# Mutations in a minibinder against iron-binding protein IscA

The target is the iron-binding protein IscA from Pseudomonadota.

Target sequence: MGSITITESAAKHVAAQLAGRGKGLGIRLGVTTSGCSGMAYVLEFVDEPAPEDEVFENHGVKVFIDPKSLVYLDGTELDFVREGLNEGLQFRNPNVSAECGCGESFTV

Starting binder sequence: SEVRLLTKGFLGFPKNLHKGFRFSRLNYRFARYMIKNDKKFRRLFHNFMKDSSEKNSLRMYDYAKKNEKKFDKYAREFLKEERRR

Predicted structure:
């Protein structure tokens, strides 16, 4: 079963970004440490696949993920939403126990 | 037994992730269970995510090896919860 999903709206947003770059296979989703106990999401474009990455594909867009990050990210849906004047990619992570007010860091 | 497979898979977890081996989804869920329920494992895994060096991989391995009975207890509780899903 797919561990990571991306909505149609997020896939369209990512595809537009890749087209603007003129290259890229998709995006890589990961986590990095934030402070003493928190994690932050990392998004980056993928130009060349890494042999270790897991790949998930929805709506024609590939999401690459570092396997150790799946411990934190398994089941996450990536969505593109507009909230007032702010718009952007949103992570809907079922594993989260707390998030900061900005939504960029979390704990499980 | 299933419990033993989870614990032994977990003893290989840091080395296998570093070398690009994939674990089953059950193993990823058990690792998350350990993060939620064991403060020292949570800190060790957080440090491994911060710096995925061989040193930090070995620290997690050593902890799991010295505490296999505790990991077996966690695995039993985890598997009971998984069967309810």
């Amino acid at each position: 079963m797919g561990s990571i999903t991306i909505t149609e709206s997020a896939a369209k947003h990512v595809a537009a970004q890749l087209a603007g770059r003129g290259k890229g296979l998709g995006i890589r989703l990961g986590v990095t440490t934030s402070g003493c106990s928190g994690m932050a999401y990392v998004l980056e474009f993928v130009d060349e696949p890494a042999p270790e990455d897991e790949v998930f594909e929805n709506h024609g867009v590939k999401v690459f993920i570092d396997p150790k990050s799946l411990v934190y990210l398994d089941g996450t849906e990536l969505d593109f939403v507009r909230e007032g004047l702010n718009e952007g990619l949103q992570f809907r992570n079922p594993n989260v126990s707390a998030e900061c007010g900005c939504g960029e860091s979390f704990t499980v | 037994s299933e419990v033993r497979l989870l614990t032994k898979g977990f003893l290989g977890f840091p080395k296998n992730l570093h070398k690009g081996f994939r674990f089953s989804r059950l193993n990823y869920r058990f690792a998350r269970y350990m993060i939620k329920n064991d403060k020292k494992f949570r800190r060790l895994f957080h440090n491994f995510m911060k710096d995925s060096s061989e040193k930090n991989s070995l620290r997690m391995y050593d902890y799991a090896k010295k505490n296999e009975k505790k990991f077996d207890k966690y695995a039993r509780e985890f598997l009971k919860e998984e069967r309810r899903r």

All structures and effects on binding described here are computed predictions, not measurements.

1. The first variant changes R to I at position 32, in the binder's second helix, and the prediction is enhanced binding. The arginine forms a salt bridge with target D74 and hydrogen bonds to N95 and the backbone of V71. Isoleucine gives these up, stays against N95, and adds contact with target Y72 and V108, while binder K36 also settles against N95. This partly nonpolar patch seems to reward a compact hydrophobic group more than a flexible, charged one. The variant becomes the incumbent, the best design so far.

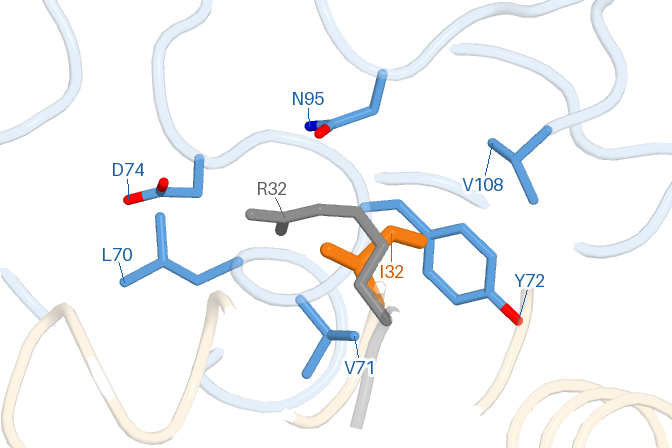
R to I at binder position 32 near target V71, Y72, D74, N95 and V108, with the old side chain gray, the new one orange and target residues blue. Dashes in these pictures mark polar contacts in a single prediction; the discussion ignores those that don't recur across predictions.

2. Judged against the incumbent, F to I at position 13, in the first helix, confers essentially no change in predicted binding. The phenylalanine rests on target V71, whereas the smaller isoleucine finds no lasting contact. The ring evidently contributes little here, perhaps because other binder residues also cover V71. F13 is retained.

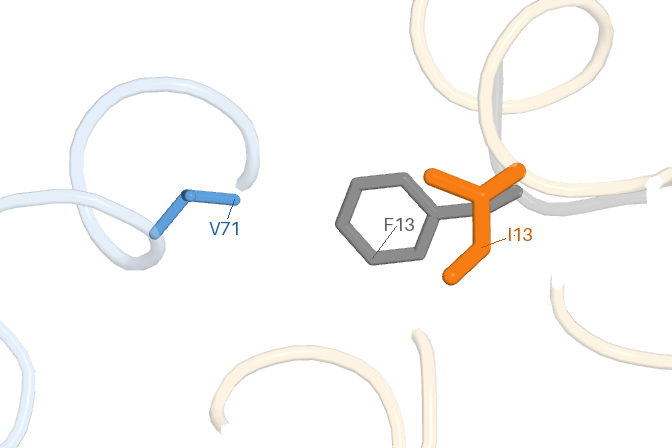
F to I at binder position 13, shown with target V71.

3. With M to Y at position 49, in the third helix, the binder is predicted to be far looser than the incumbent. The methionine lies among target M39, K68 and Y72, but with tyrosine no reliable bound arrangement emerges. There are thus no new contacts to interpret, although a plausible inference is that the site accommodates a flexible thioether and lacks room for a rigid ring. The mutation is dropped.

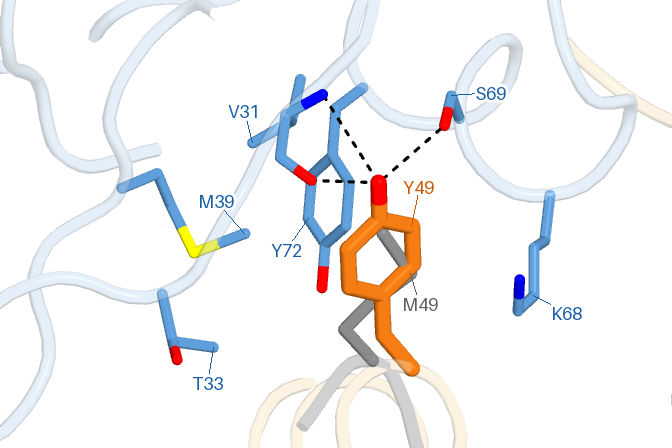
M to Y at binder position 49, with target residues including M39, K68 and Y72.

4. Taken on its own, R to H at position 22, in the loop before the second helix, appears neutral for modelled binding. The arginine hydrogen-bonds to the backbone of target D53 and lies along E54. Histidine only grazes E54, and binder Y28 loses its hydrogen bond to that residue. These polar contacts seem inexpensive to give up, as is common where water competes for the same groups. The incumbent stands.

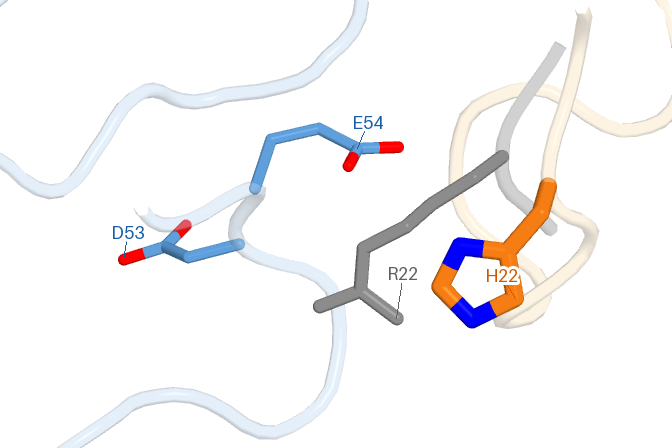
R to H at binder position 22, beside target D53 and E54.

5. The mutation P to L at position 14, in the first helix, is expected to strengthen the complex. Neither residue touches the target consistently. Elsewhere, binder R22 gains a hydrogen bond to the backbone of target E52, and binder Y28 loses its bond to target E54. The contacts do not clearly explain the gain; replacing a proline, which lacks a backbone hydrogen-bond donor, may help the helix or reposition the following loop. L14 is carried forward.

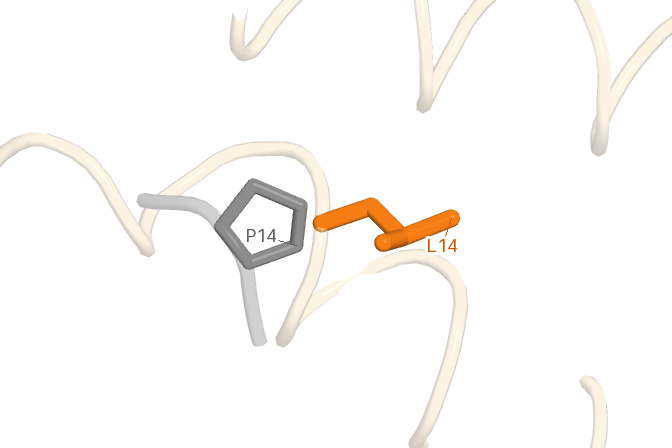
P to L at binder position 14, with no target residue near enough to draw.

6. This variant changes K to R at position 36, in the second helix, and the prediction is reduced binding. Lysine lies against target N95, while arginine hydrogen-bonds to its backbone instead. Binder R25 gains contact with target S3, but binder R22 loses its bond to the backbone of target E52. Because the charge is conserved, the loss may reflect shape, with the broad guanidinium group fitting less well than the slender lysine. K36 stays.

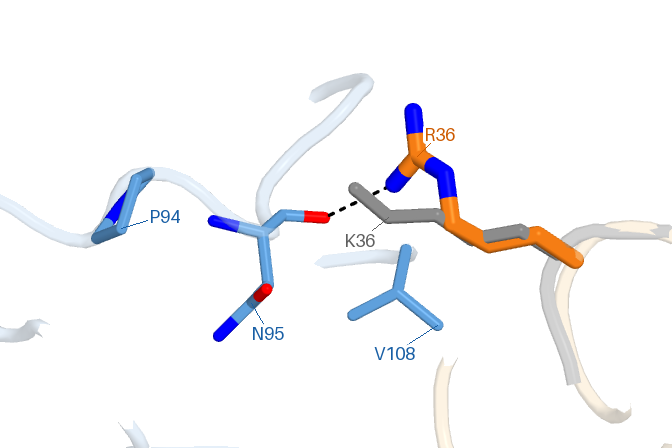
K to R at binder position 36, near target P94, N95 and V108.

7. Compared with the incumbent, Y to D at position 28, in the second helix, confers greatly diminished predicted binding. The tyrosine covers target L70 and V71, and the aspartate variant cannot be placed on the target with any certainty. A short carboxylate is costly to strip of water and offers little to aliphatic side chains, which probably makes it a poor substitute for the ring. The tyrosine is kept.

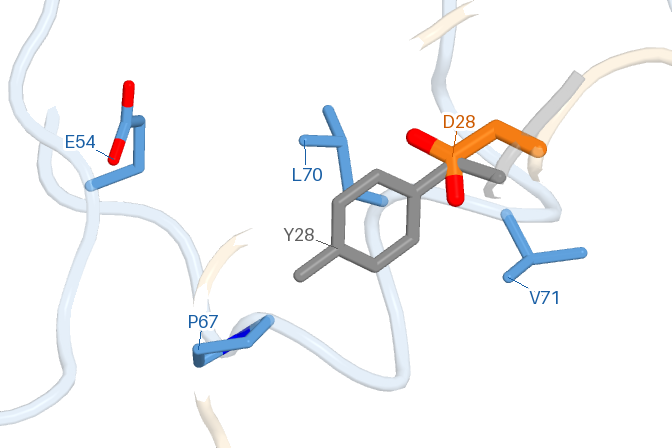
Y to D at binder position 28, with target E54, P67, L70 and V71.

8. With H to N at position 46, in the third helix, the modelled complex is likely much looser than the incumbent's. Histidine fits against target T33, C36 and S37 and hydrogen-bonds to the backbone of C36 and G38. Asparagine exchanges all this for a hydrogen bond to target Y72. Although binder K36 gains contacts with target N95 and V108, binder R22 loses its backbone bonds to target E52 and D53, and binder R29 its salt bridge to target D74. The smaller, polar side chain may leave the surface around T33 poorly covered. It is not adopted.

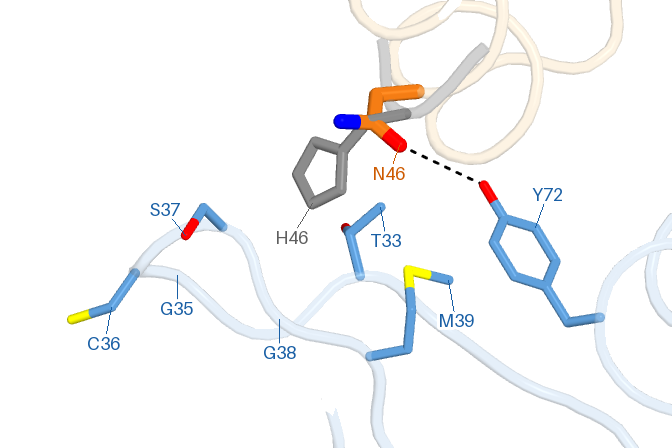
H to N at binder position 46, with target T33, the G35 to M39 segment and Y72.

9. By itself, H to N at position 18, in the loop after the first helix, appears to favor binding in the prediction. Histidine has no persistent target contact, and asparagine merely brushes target K68. The larger differences are nearby: binder L17 gains contact with target P67 and K68, and binder F13 with target V71, while binder R22 ceases to lie along target E54. The benefit may therefore come from a better-seated loop. This variant becomes the incumbent.

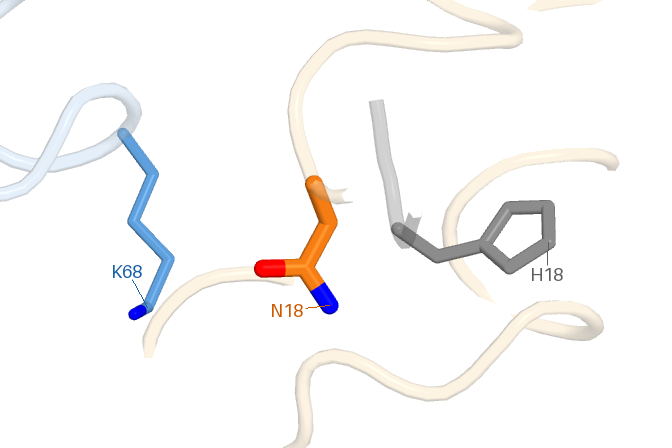
H to N at binder position 18, beside target K68.

10. Together, G to T at position 20 and R to L at position 22, both in that loop, are expected to weaken the complex greatly. The glycine lightly touches target E52, and the arginine hydrogen-bonds to the backbone of E52 and D53; neither replacement holds a contact. Binder F21 meets target P67 as binder L17 leaves it, binder I32 parts from target Y72, and binder K36 loses its bond to the target N95 backbone. Lost glycine flexibility, lost hydrogen bonding or both could be responsible. Neither mutation is kept.

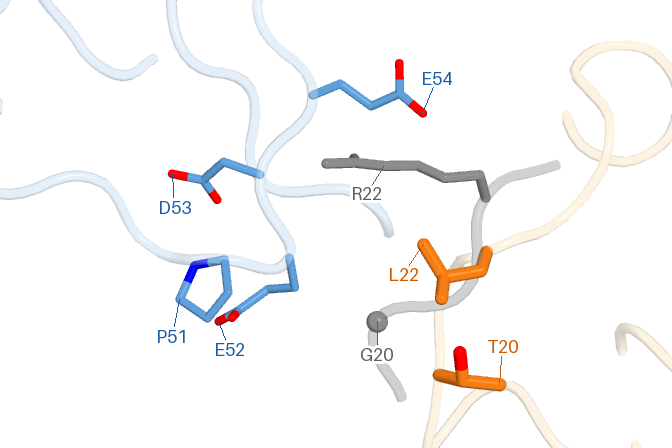
G to T at binder position 20 and R to L at position 22, with target P51 through E54.

11. Here the change is Y to M at position 28, and the prediction is sharply reduced binding. Methionine still reaches target L70 and V71, as tyrosine does, but binder F13 loses target V71 and binder L17 loses target P67 and K68. Read alongside the aspartate variant, this suggests that hydrophobicity alone is insufficient, and that the broad, rigid ring also supports the neighboring contacts. Y28 remains.

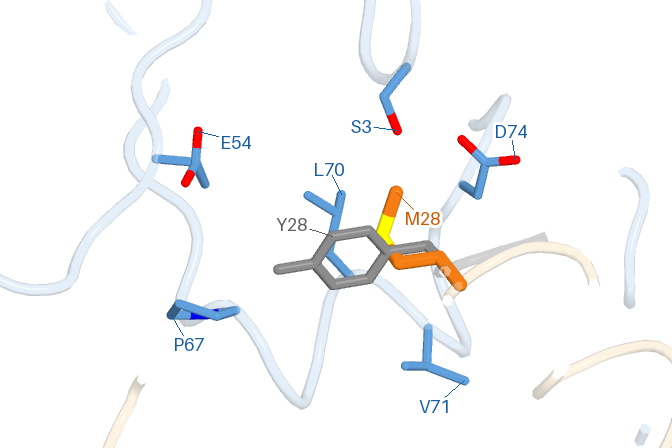
Y to M at binder position 28, with target residues including P67, L70 and V71.

12. Judged against the incumbent, N to G at position 16 combined with H to M at position 46 confers improved predicted binding. Position 16, in the first helix, has no stable target contact before or after. M46 gives up the histidine's contacts with target C36, S37 and G38, but keeps T33 and adds M39. Meanwhile, binder N18 closes on target P67 and hydrogen-bonds to D66 and the backbone of K68. Methionine may provide nonpolar coverage that asparagine at 46 could not, and glycine may let the loop settle, but their contributions cannot be separated. Both are carried forward.

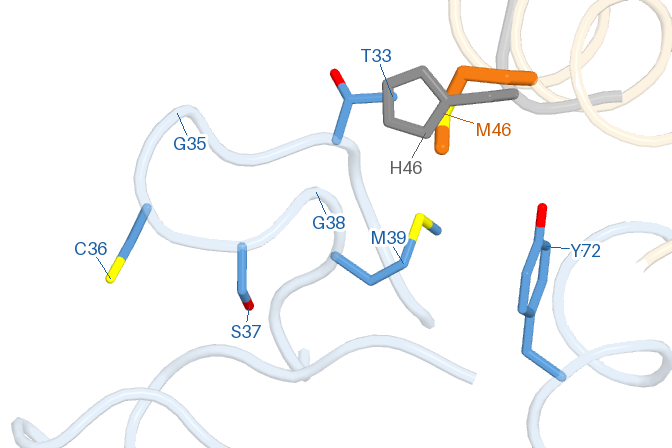
H to M at binder position 46, with target T33, the G35 to M39 segment and Y72.

13. With K to W at position 36, the binder is predicted to hold far more loosely than the incumbent. The lysine now lies against target N95 and V108 and hydrogen-bonds to the N95 backbone. The tryptophan variant yields no dependable bound structure, so the cause is uncertain. Together with the arginine result, it suggests a site that disfavors groups bulkier than lysine. The incumbent is unchanged.

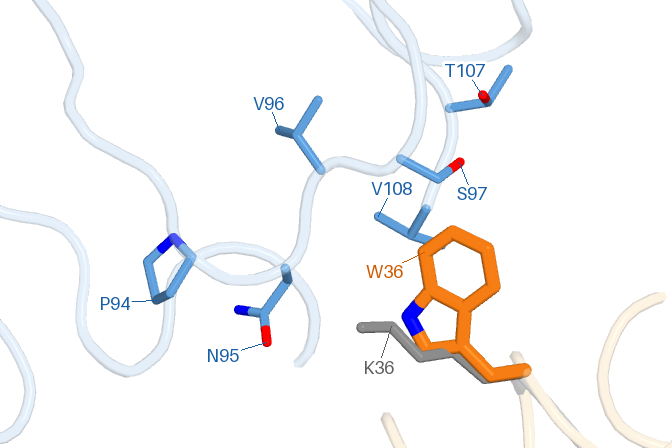
K to W at binder position 36, with the variant laid onto the earlier design's pose near target P94 through S97, T107 and V108.

14. Taken alone, L to F at position 17, in the loop after the first helix, appears strongly to disfavor computed binding. Both side chains contact target P67 and K68. With phenylalanine, however, the adjacent binder N18 loses its contact with P67 and its hydrogen bonds to target D66 and the K68 backbone. The larger ring probably keeps its own place at the expense of its neighbor's. L17 is retained.

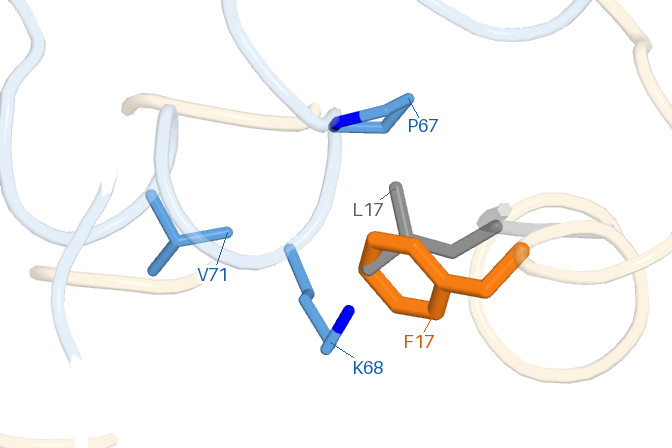
L to F at binder position 17, near target P67, K68 and V71.

15. This variant changes G to K at position 12, in the first helix, and the prediction is about the same binding. Neither residue makes a sustained contact with the target, so the added length and charge presumably find no partner and cause no obstruction. The incumbent keeps its glycine.

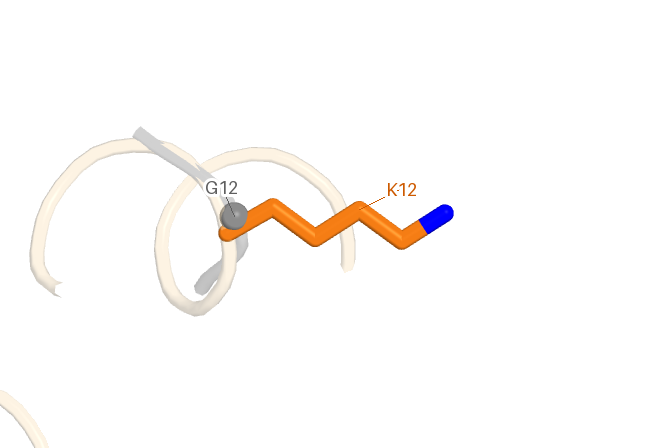
G to K at binder position 12, with no target residue close enough to be shown.

16. Relative to the incumbent, N to Q at position 27 together with S to D at position 52 is expected to leave the complex essentially unchanged. Position 27, in the second helix, has no regular target contact in either form. At position 52, in the loop after the third helix, aspartate preserves the serine's contact with target K68 and adds a salt bridge to it. The cost of desolvating the charges may offset their attraction, though neither mutation is tested alone. The pair is not adopted.

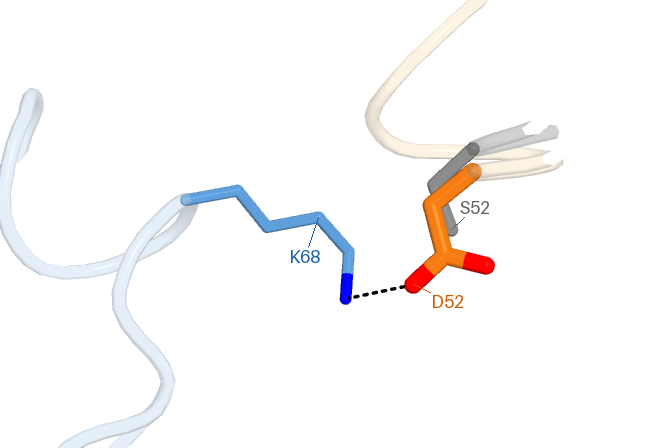
S to D at binder position 52, beside target K68.

The best design overall is variant 12, which is predicted to bind far better than the starting binder and has a confidently modelled interface. It carries P to L at position 14, N to G at position 16, H to N at position 18, R to I at position 32 and H to M at position 46.

Final binder sequence: SEVRLLTKGFLGFLKGLNKGFRFSRLNYRFAIYMIKNDKKFRRLFMNFMKDSSEKNSLRMYDYAKKNEKKFDKYAREFLKEERRR

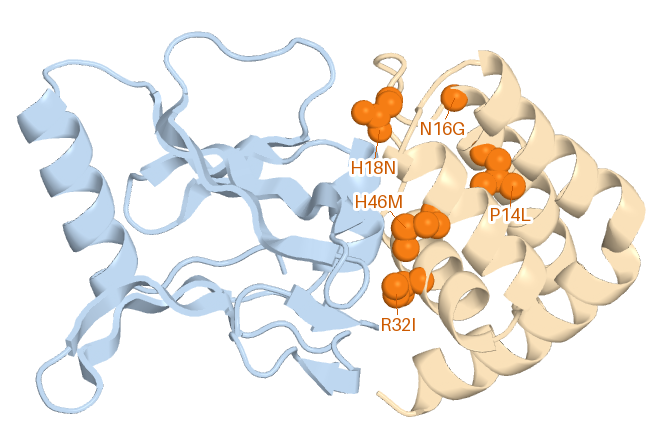
The whole final complex, with the target pale blue, the binder pale orange and the side chains that differ from the start as orange spheres.

The predictions favor a binder that covers the target helix from P67 to Y72 with closely fitted hydrophobic side chains. On the binder, this means tyrosine at 28 over target L70 and V71, a compact isoleucine at 32 against target Y72, N95 and V108, and a flexible methionine at 49 against target K68 and Y72. Binder A31, I35, F45 and F48 complete this surface but are untested. Methionine at 46, favored in combination with glycine at 16, extends it to target T33 and M39.

Around this core, the predictions favor leucine at binder position 17 and asparagine at 18 to meet target D66 through K68, lysine at 36 beside target N95, and leucine over proline at 14. Binder position 22 accepts arginine or histidine near the target's acidic E52 to E54 stretch. The predictions disfavor bulkier residues at binder positions 17, 36 and 49, loss of the ring at 28, asparagine at 46, and threonine at 20 paired with leucine at 22. An added salt bridge is no assurance of a predicted gain, and against this target shape and fit appear to matter more.